Biochemist: The target is an HPr family phosphocarrier protein from Bacillota, possibly one domain of a longer chain. The binder is a nanobody, numbered sequentially along the chain shown.
Target sequence: MTKKMQLARIEDVKAFVRFAMTRDYDMELSSGRYVVDAKSIMGIFSLDLTRPMVLTAHCDADAELDAAVAPYLYTEE
Starting nanobody: EVQLQESGGGLVQAGGSLRLSCAASGRTSSILAVGWFRQAPGKEREFVAEILWSGGSTYYADSVKGRFTISRDNAKNTVYLQMNSLKPEDTAVYYCAALTPSDLLWDYWGQGTQVTVSS

Modelled complex:
Amino acid sequence: MTKKMQLARIEDVKAFVRFAMTRDYDMELSSGRYVVDAKSIMGIFSLDLTRPMVLTAHCDADAELDAAVAPYLYTEE
Amino acid sequence: EVQLQESGGGLVQAGGSLRLSCAASGRTSSILAVGWFRQAPGKEREFVAEILWSGGSTYYADSVKGRFTISRDNAKNTVYLQMNSLKPEDTAVYYCAALTPSDLLWDYWGQGTQVTVSS
Repeated sequence: MTKKMQLARIEDVKAFVRFAMTRDYDMELSSGRYVVDAKSIMGIFSLDLTRPMVLTAHCDADAELDAAVAPYLYTEE
Repeated sequence: EVQLQESGGGLVQAGGSLRLSCAASGRTSSILAVGWFRQAPGKEREFVAEILWSGGSTYYADSVKGRFTISRDNAKNTVYLQMNSLKPEDTAVYYCAALTPSDLLWDYWGQGTQVTVSS
């Protein structure tokens, strides 16, 4: 599953990675040509946080994931 | 092991501008981010702005967005806060702080520089 989102603040990154570390499945964040492990806080900090990114979660359905990403979901203006 | 020193504070009239500097020394390669915070008398310290050391991503508190700009000069290990359209409400002691990968907390702080905005 994929979700378009933005982690604009350092505190947002910290909160999201804490959640990601609780999941058994793999997750990636991509921005442009860069793809990083969503469980790697240092990897995420290497991305441009002023722009939206795409979460790819290798899971079927996970209501906790949906709740965790809701504050960061990005919608086109 | 990271030392920070603020400068550039002072007295300025409302509507004016001021540029604060935060010079970093010591183990500057361990810095992940620098932030500006401020504290007015009788109030809790509040976040103002932050910049990532790598990549340069910035973020601002709503109260200063559009008026303040945080930037970094890599050659000088210095972070700046350009403050425009200053208001009396911006009066505070401004602190810079550094965050490192070891615990991802703001562990290193400068001494503070006073900014006073008169009406």
Where does the starting nanobody sit?

Structural biologist: On a largely greasy patch of the target. Target helix residues I10, I41, M42 and F45 supply most of it, with K14 adding a positive charge; A8, R9 and L49 lie in loops. From the binder, L32 in CDR1 covers M42 and F45. In CDR2, E50 hydrogen-bonds to the backbone of I10, L52 packs against I10, F45 and L49, S57 holds L49, and Y59 covers A8 and R9. In CDR3, L104 meets K14 and I41, and W106 rests on I10. These structures, and every verdict on binding that follows, come from a computer model's predictions; nothing here is a laboratory measurement.

Biochemist: Start with S57 in CDR2 and W106 in CDR3: does S57K/W106Y leave binding intact?

Structural biologist: No, it is predicted to impair binding badly, so the starting design remains the reference. S57 hydrogen-bonds to the backbone of target L49 and packs against that residue, while W106 packs on I10. The variant has no reliably modelled placement, so its new contacts can't be read. Lysine is much larger than serine, which may be a poor fit at L49, but the two replacements can't be separated.

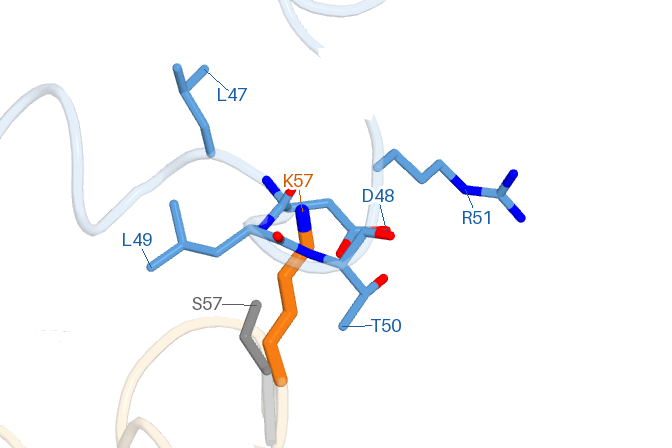
S57K laid onto the earlier design's pose, with the old side chain gray, the new one orange and target residues L47, D48, L49, T50 and R51 blue. In every panel, a dashed line is a polar contact in that particular model; some don't hold up in repeat predictions, and the text doesn't count them.

Biochemist: Does L32M/L104S improve binding, or is it a liability?

Structural biologist: It's a serious liability, by prediction, and the reference is unchanged. L32, in CDR1, packs on target M42 and F45. L104, in CDR3, packs on K14 and I41, and its own backbone hydrogen-bonds to K14. The model can't place the variant with confidence. Serine is small and polar, so it probably gives up greasy contact at I41; what methionine contributes to the result is unknown.

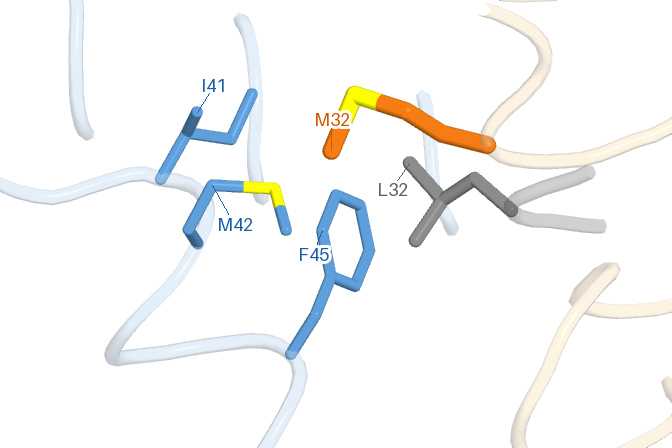
Close-up of L32M beside target residues I41, M42 and F45.

Biochemist: Any binding penalty from S57T/L104F?

Structural biologist: Yes, a clear predicted penalty, though a smaller one than for the two variants before it. The reference stays put. The residues at stake are S57, with its hydrogen bond and packing at target L49, and L104, with its contacts to K14 and I41. Both replacements are fairly conservative, and without a dependable pose the contacts don't say which one does the harm.

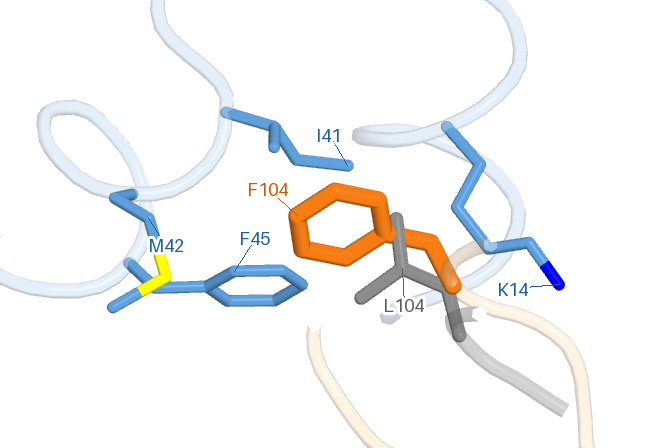
Close-up of L104F beside target residues K14, I41, M42 and F45.

Biochemist: And L32W/S57Q, does it help or hurt?

Structural biologist: It hurts, and the predicted loss is large; the reference carries on unaltered. L32 lies against target M42 and F45, and S57 against L49. Tryptophan and glutamine are both bulkier than the residues they replace, so crowding is a plausible cause. That remains an inference, since the modelled placement is too uncertain to show any new contacts.

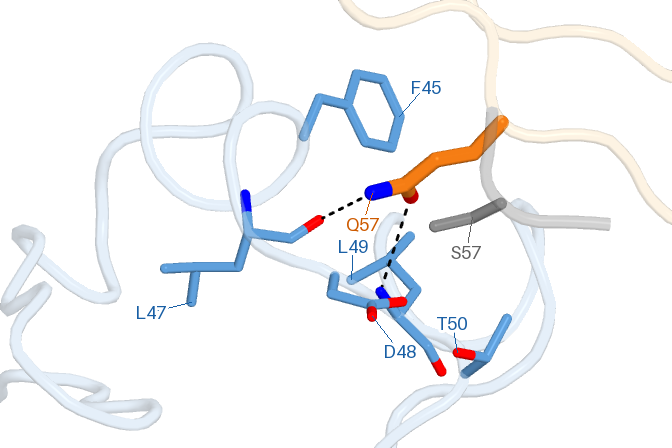
Close-up of S57Q beside target residues F45, L47, D48, L49 and T50.

Biochemist: G55 in CDR2 makes no steady contact with the target. Does G55R/L104Y leave binding intact?

Structural biologist: Yes, and it is predicted to improve it. Both replacements are kept, making this the new reference. R55 packs against target Y34, L47 and D48 and hydrogen-bonds to the backbone of S46. Y104 keeps L104's contacts with K14 and I41, including the backbone hydrogen bond to K14, and adds M42 and F45. Nearby, S54 gains a hydrogen bond to the backbone of F45. The likely reason is simply reach: both new side chains are larger and touch more of the target. How the gain divides between them is not known.

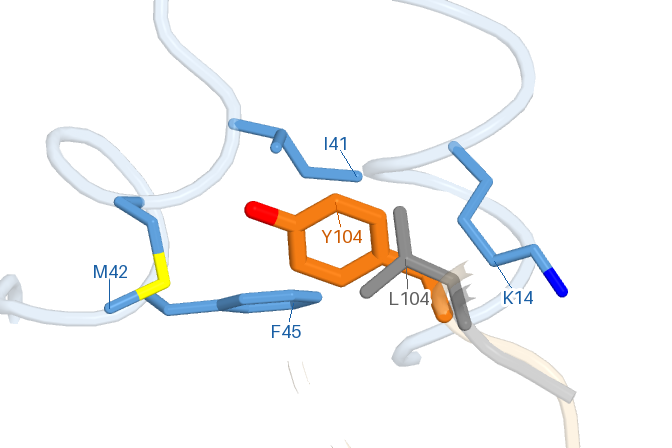
Close-up of L104Y beside target residues K14, I41, M42 and F45.

Biochemist: Does L52Y/R55W improve binding, or is it a liability?

Structural biologist: It's a liability, with a large predicted loss, so R55 and L52 both stay in the reference. L52 packs on target I10, F45 and L49, while R55 reaches Y34, L47, D48 and the backbone of S46. No trustworthy pose emerges for the variant. Tryptophan lacks arginine's positive charge, which may matter beside D48, but the tyrosine could equally be to blame.

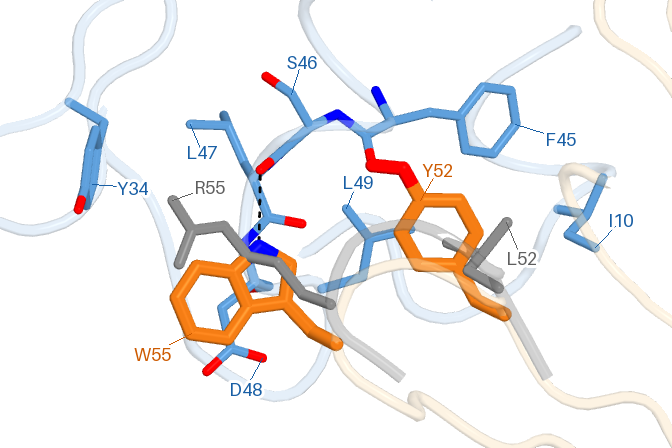
Close-up of L52Y and R55W beside target residues I10, Y34, F45, S46, L47, D48 and L49.

Biochemist: Any binding penalty from L52V/L105E? The second position is in CDR3, where L105 only grazes target K14.

Structural biologist: None; it's a predicted bonus, and both replacements enter the reference. V52 still packs on I10 and F45 but lets go of L49. E105 forms a salt bridge with K14, although it also sits near E11, another negative charge. The opposite charges of E105 and K14 offer a likely reason for the gain, while the smaller valine appears at least tolerable in this pairing.

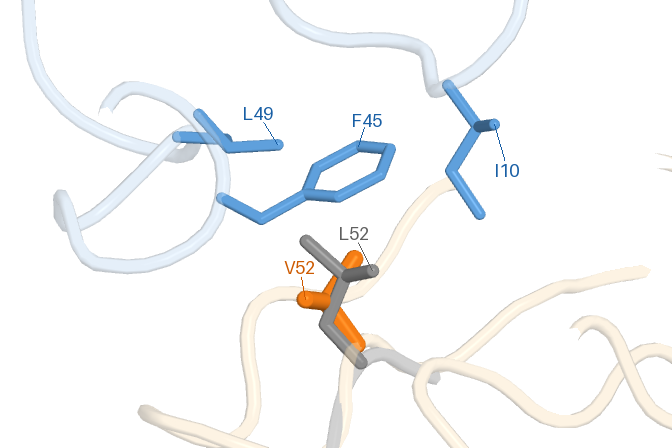
Close-up of L52V beside target residues I10, F45 and L49.

Biochemist: Does R55S/E105L help or hurt?

Structural biologist: It hurts, by a clear predicted margin, and the reference keeps R55 and E105. In the reference, R55 packs on target Y34, S46, L47 and D48, and hydrogen-bonds to Y34 and to the backbone of S46. S55 retains only a hydrogen bond to the backbone of F45. L105 loses the salt bridge and merely brushes K14, and S57 loses a hydrogen bond to D48. Losing two charged side chains probably weakens the contact, though their shares can't be told apart.

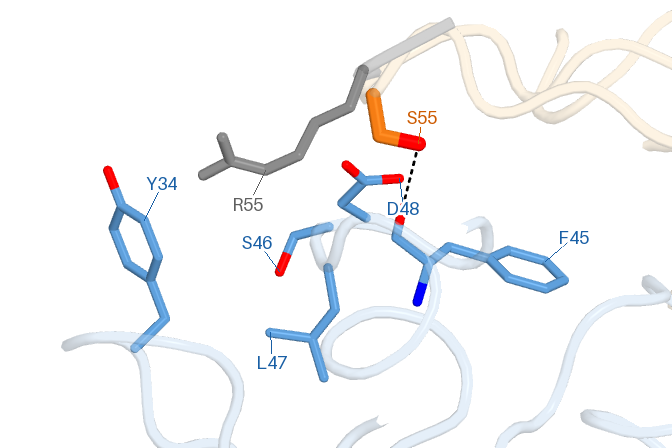
Close-up of R55S beside target residues Y34, F45, S46, L47 and D48.

Biochemist: Does Y59N/L99A leave binding intact?

Structural biologist: No, it is predicted to impair binding severely; the reference is untouched. Y59, in CDR2, packs on target A8 and R9. L99, in CDR3, makes only marginal contact with I10. Asparagine has no aromatic ring to lay over A8 and R9, a plausible cause, but L99A changes alongside it and the variant's pose is too uncertain to interpret.

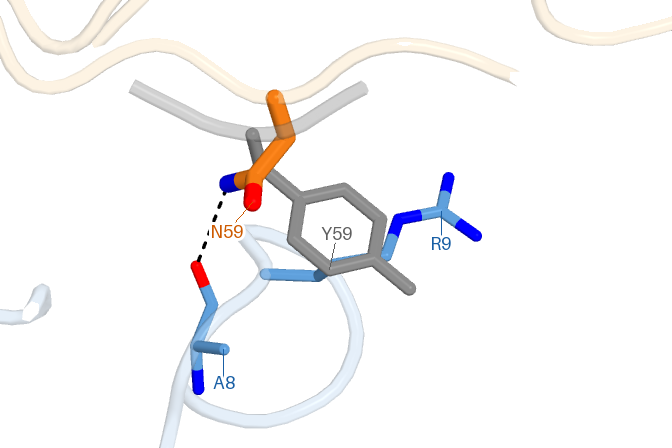
Close-up of Y59N beside target residues A8 and R9.

Biochemist: Does R55I/Y104L improve binding, or is it a liability?

Structural biologist: It's a liability, with a plain predicted loss, and the reference stands. I55 packs on target L47 and D48 but gives up Y34, S46 and both hydrogen bonds. L104 keeps K14 and I41 yet loses M42 and F45. S57's hydrogen bond to D48 goes too. Two smaller, less polar side chains covering less of the target would fit the result, without showing which counts more.

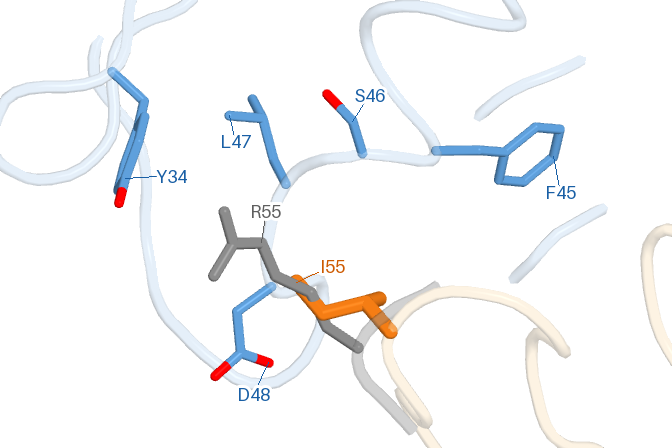
Close-up of R55I beside target residues Y34, F45, S46, L47 and D48.

Biochemist: Any binding penalty from S54D/S57R?

Structural biologist: Yes, a heavy one by prediction, and both serines remain in the reference. S54 hydrogen-bonds to the backbone of target F45. S57 hydrogen-bonds to D48 and to the backbone of L49, and also packs on L49. The model finds no convincing arrangement for the variant. Arginine's size is a likely problem at 57, but aspartate's added charge at 54 is not ruled out.

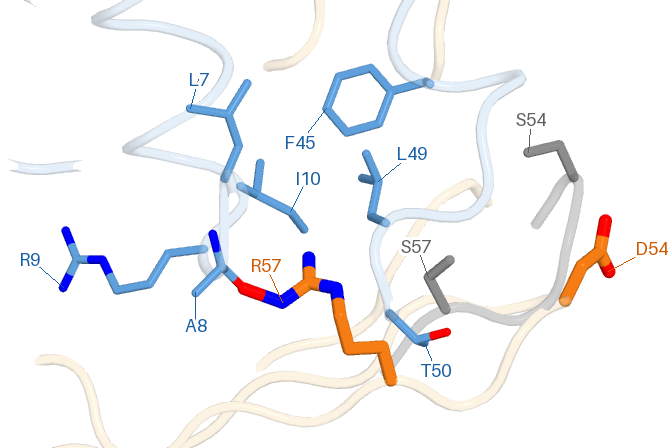
Close-up of S54D and S57R beside target residues L7, A8, R9, I10, F45, L49 and T50.

Biochemist: Does V52F/Y104L help or hurt?

Structural biologist: It hurts, with a large predicted loss, so V52 and Y104 stay in the reference. V52 packs on target I10 and F45; Y104 spans K14, I41, M42 and F45. Phenylalanine is far bulkier than valine and may not fit between these neighbors, but the tyrosine is lost at the same time, and no firm pose is available to settle it.

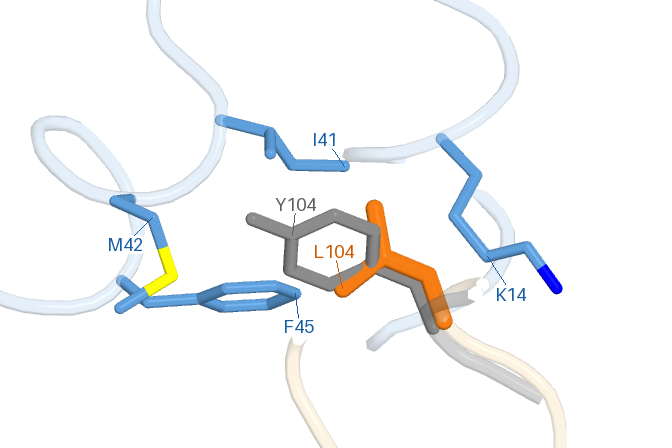
Close-up of Y104L beside target residues K14, I41, M42 and F45.

Biochemist: Does R55N/Y104N leave binding intact?

Structural biologist: No, binding is predicted to suffer greatly, and the reference doesn't change. N55 hydrogen-bonds to the backbones of target F45 and L47 but loses R55's packing. N104 keeps its backbone hydrogen bond to K14 and packs only on I41. Elsewhere the binder gains contacts: A33 on I10, L99 on F45, and a hydrogen bond from W106 to E11. These evidently don't compensate, perhaps because small polar asparagines cover the greasy surface poorly.

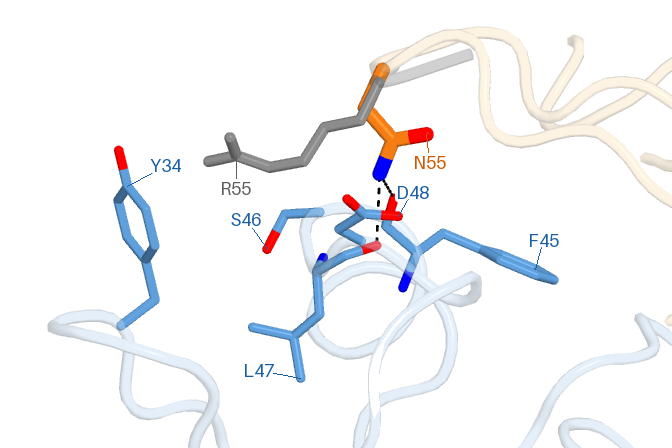
Close-up of R55N beside target residues Y34, F45, S46, L47 and D48.

Biochemist: Does L32I/S54P improve binding, or is it a liability?

Structural biologist: Neither; it's predicted to be about neutral, and the reference is kept as it was. I32 packs on target M42 and F45 just as L32 does, fitting for a side chain of the same size and greasiness. P54 loses the hydrogen bond to the backbone of F45 but packs on S46. R55's packing on D48 and S57's hydrogen bond to D48 also vanish, with no net predicted cost.

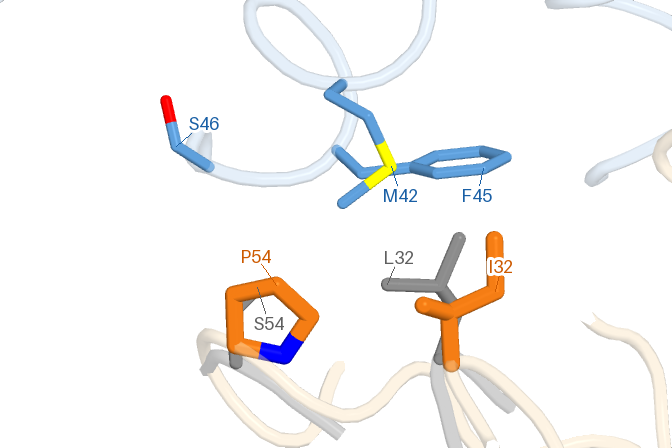
Close-up of L32I and S54P beside target residues M42, F45 and S46.

Biochemist: Any binding penalty from Y59Q/Y104I?

Structural biologist: Yes, a severe one is predicted, and the reference holds on to both tyrosines. Y59 covers target A8 and R9, and Y104 covers K14, I41, M42 and F45. Neither replacement has an aromatic ring, which may be what is missed. The absence of a dependable pose leaves open whether one site or both is responsible.

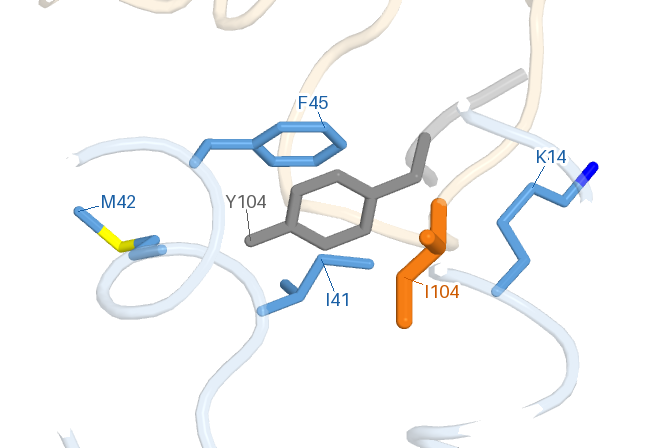
Close-up of Y104I beside target residues K14, I41, M42 and F45.

Biochemist: Does Y59E/E105W help or hurt?

Structural biologist: It hurts, and the predicted drop is large; the reference stays the same. Y59 packs on target A8 and R9, and E105 forms the salt bridge with K14. Tryptophan can't carry that charge pairing, while glutamate at 59 loses the ring. Either could explain the drop, and the variant's uncertain placement doesn't distinguish them.

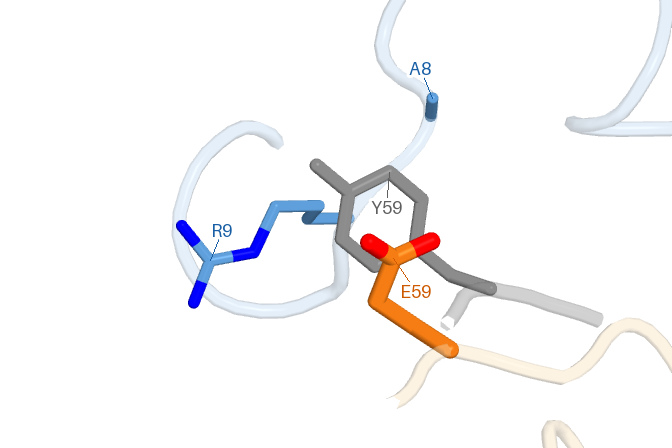
Close-up of Y59E beside target residues A8 and R9.

Biochemist: Does A33M/R55F leave binding intact? A33 is in CDR1, just within reach of target I10.

Structural biologist: No, it is predicted to impair binding strongly, so the reference retains A33 and R55. R55 has both its packing and its hydrogen bonds around Y34 and S46 to lose. Phenylalanine is large but uncharged and can't form arginine's hydrogen bonds, a probable weakness. Methionine's extra bulk may also contribute, and the model offers no clear pose to check.

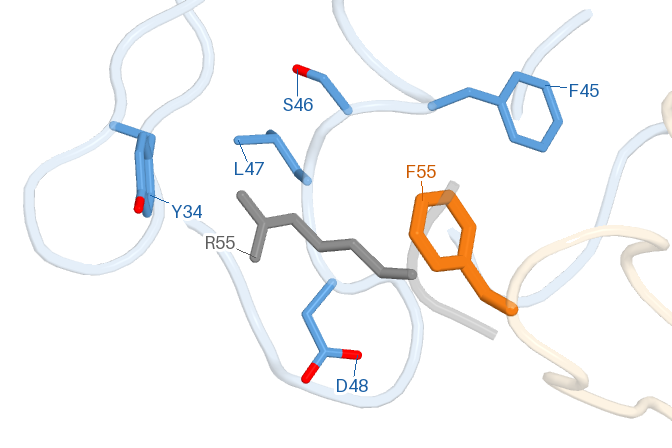
Close-up of R55F beside target residues Y34, F45, S46, L47 and D48.

Biochemist: Does L32V/L99M improve binding, or is it a liability?

Structural biologist: It improves binding, by a clear predicted margin, and both replacements join the reference. V32 is smaller and packs on target F45 alone, dropping M42. M99 goes from L99's slight touch on I10 to packing on both I10 and F45. Contacts with D48 from R55 and S57 disappear. Methionine's longer greasy side chain probably accounts for the added contact, though the gain belongs to the pair.

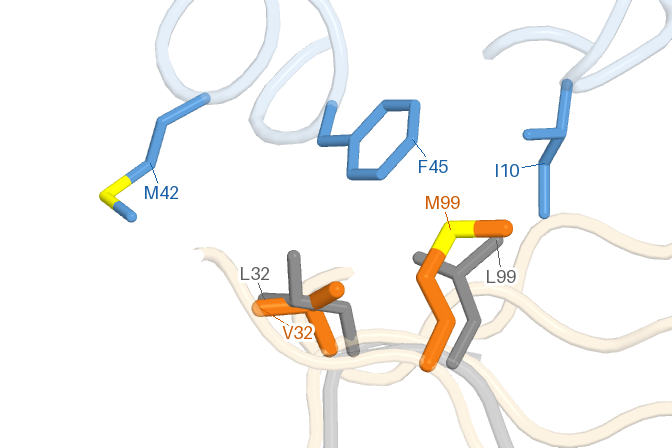
Close-up of L32V and L99M beside target residues I10, M42 and F45.

Biochemist: So which design comes out best?

Structural biologist: The current reference, which carries L32V, L52V, G55R, L99M, L104Y and L105E. It is predicted to bind far better than the starting nanobody, with a confidently modelled interface.
Final nanobody: EVQLQESGGGLVQAGGSLRLSCAASGRTSSIVAVGWFRQAPGKEREFVAEIVWSRGSTYYADSVKGRFTISRDNAKNTVYLQMNSLKPEDTAVYYCAAMTPSDYEWDYWGQGTQVTVSS

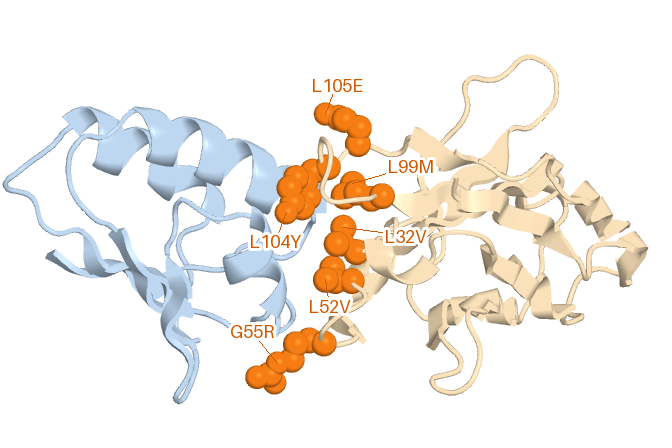
The whole final complex, with the target pale blue, the binder pale orange, and side chains that differ from the start shown as orange spheres.

Biochemist: What does this target want from a binder?

Structural biologist: The predictions favor greasy side chains of the right size over I10 and F45. Valine serves at 52, where tyrosine and phenylalanine appear only in losing pairs. At 32, isoleucine and valine are acceptable in their pairings, and methionine suits 99. At 104 they favor tyrosine, reaching K14, I41 and F45; the variants with serine, phenylalanine, leucine, asparagine or isoleucine there all fare worse.

Around the edge, polarity and charge matter. Arginine at 55 reaches Y34 and S46, and all five replacements tried for it come in losing variants. Glutamate at 105 pairs with K14. Serine at 57 holds L49, and every larger residue tried there accompanies a loss. Y59 should keep its ring over A8 and R9. E50 and W106 contact I10; E50 is never varied, and W106 only once, in a losing pair.

What to avoid, then, is bulk at 52 and 57, loss of the ring at 59, and loss of charge at 55 or 105. Contacts to D48 look dispensable. Every variant changes two residues at once, so these are leanings for each position, not isolated effects, and whether any of these designs truly binds is still unknown.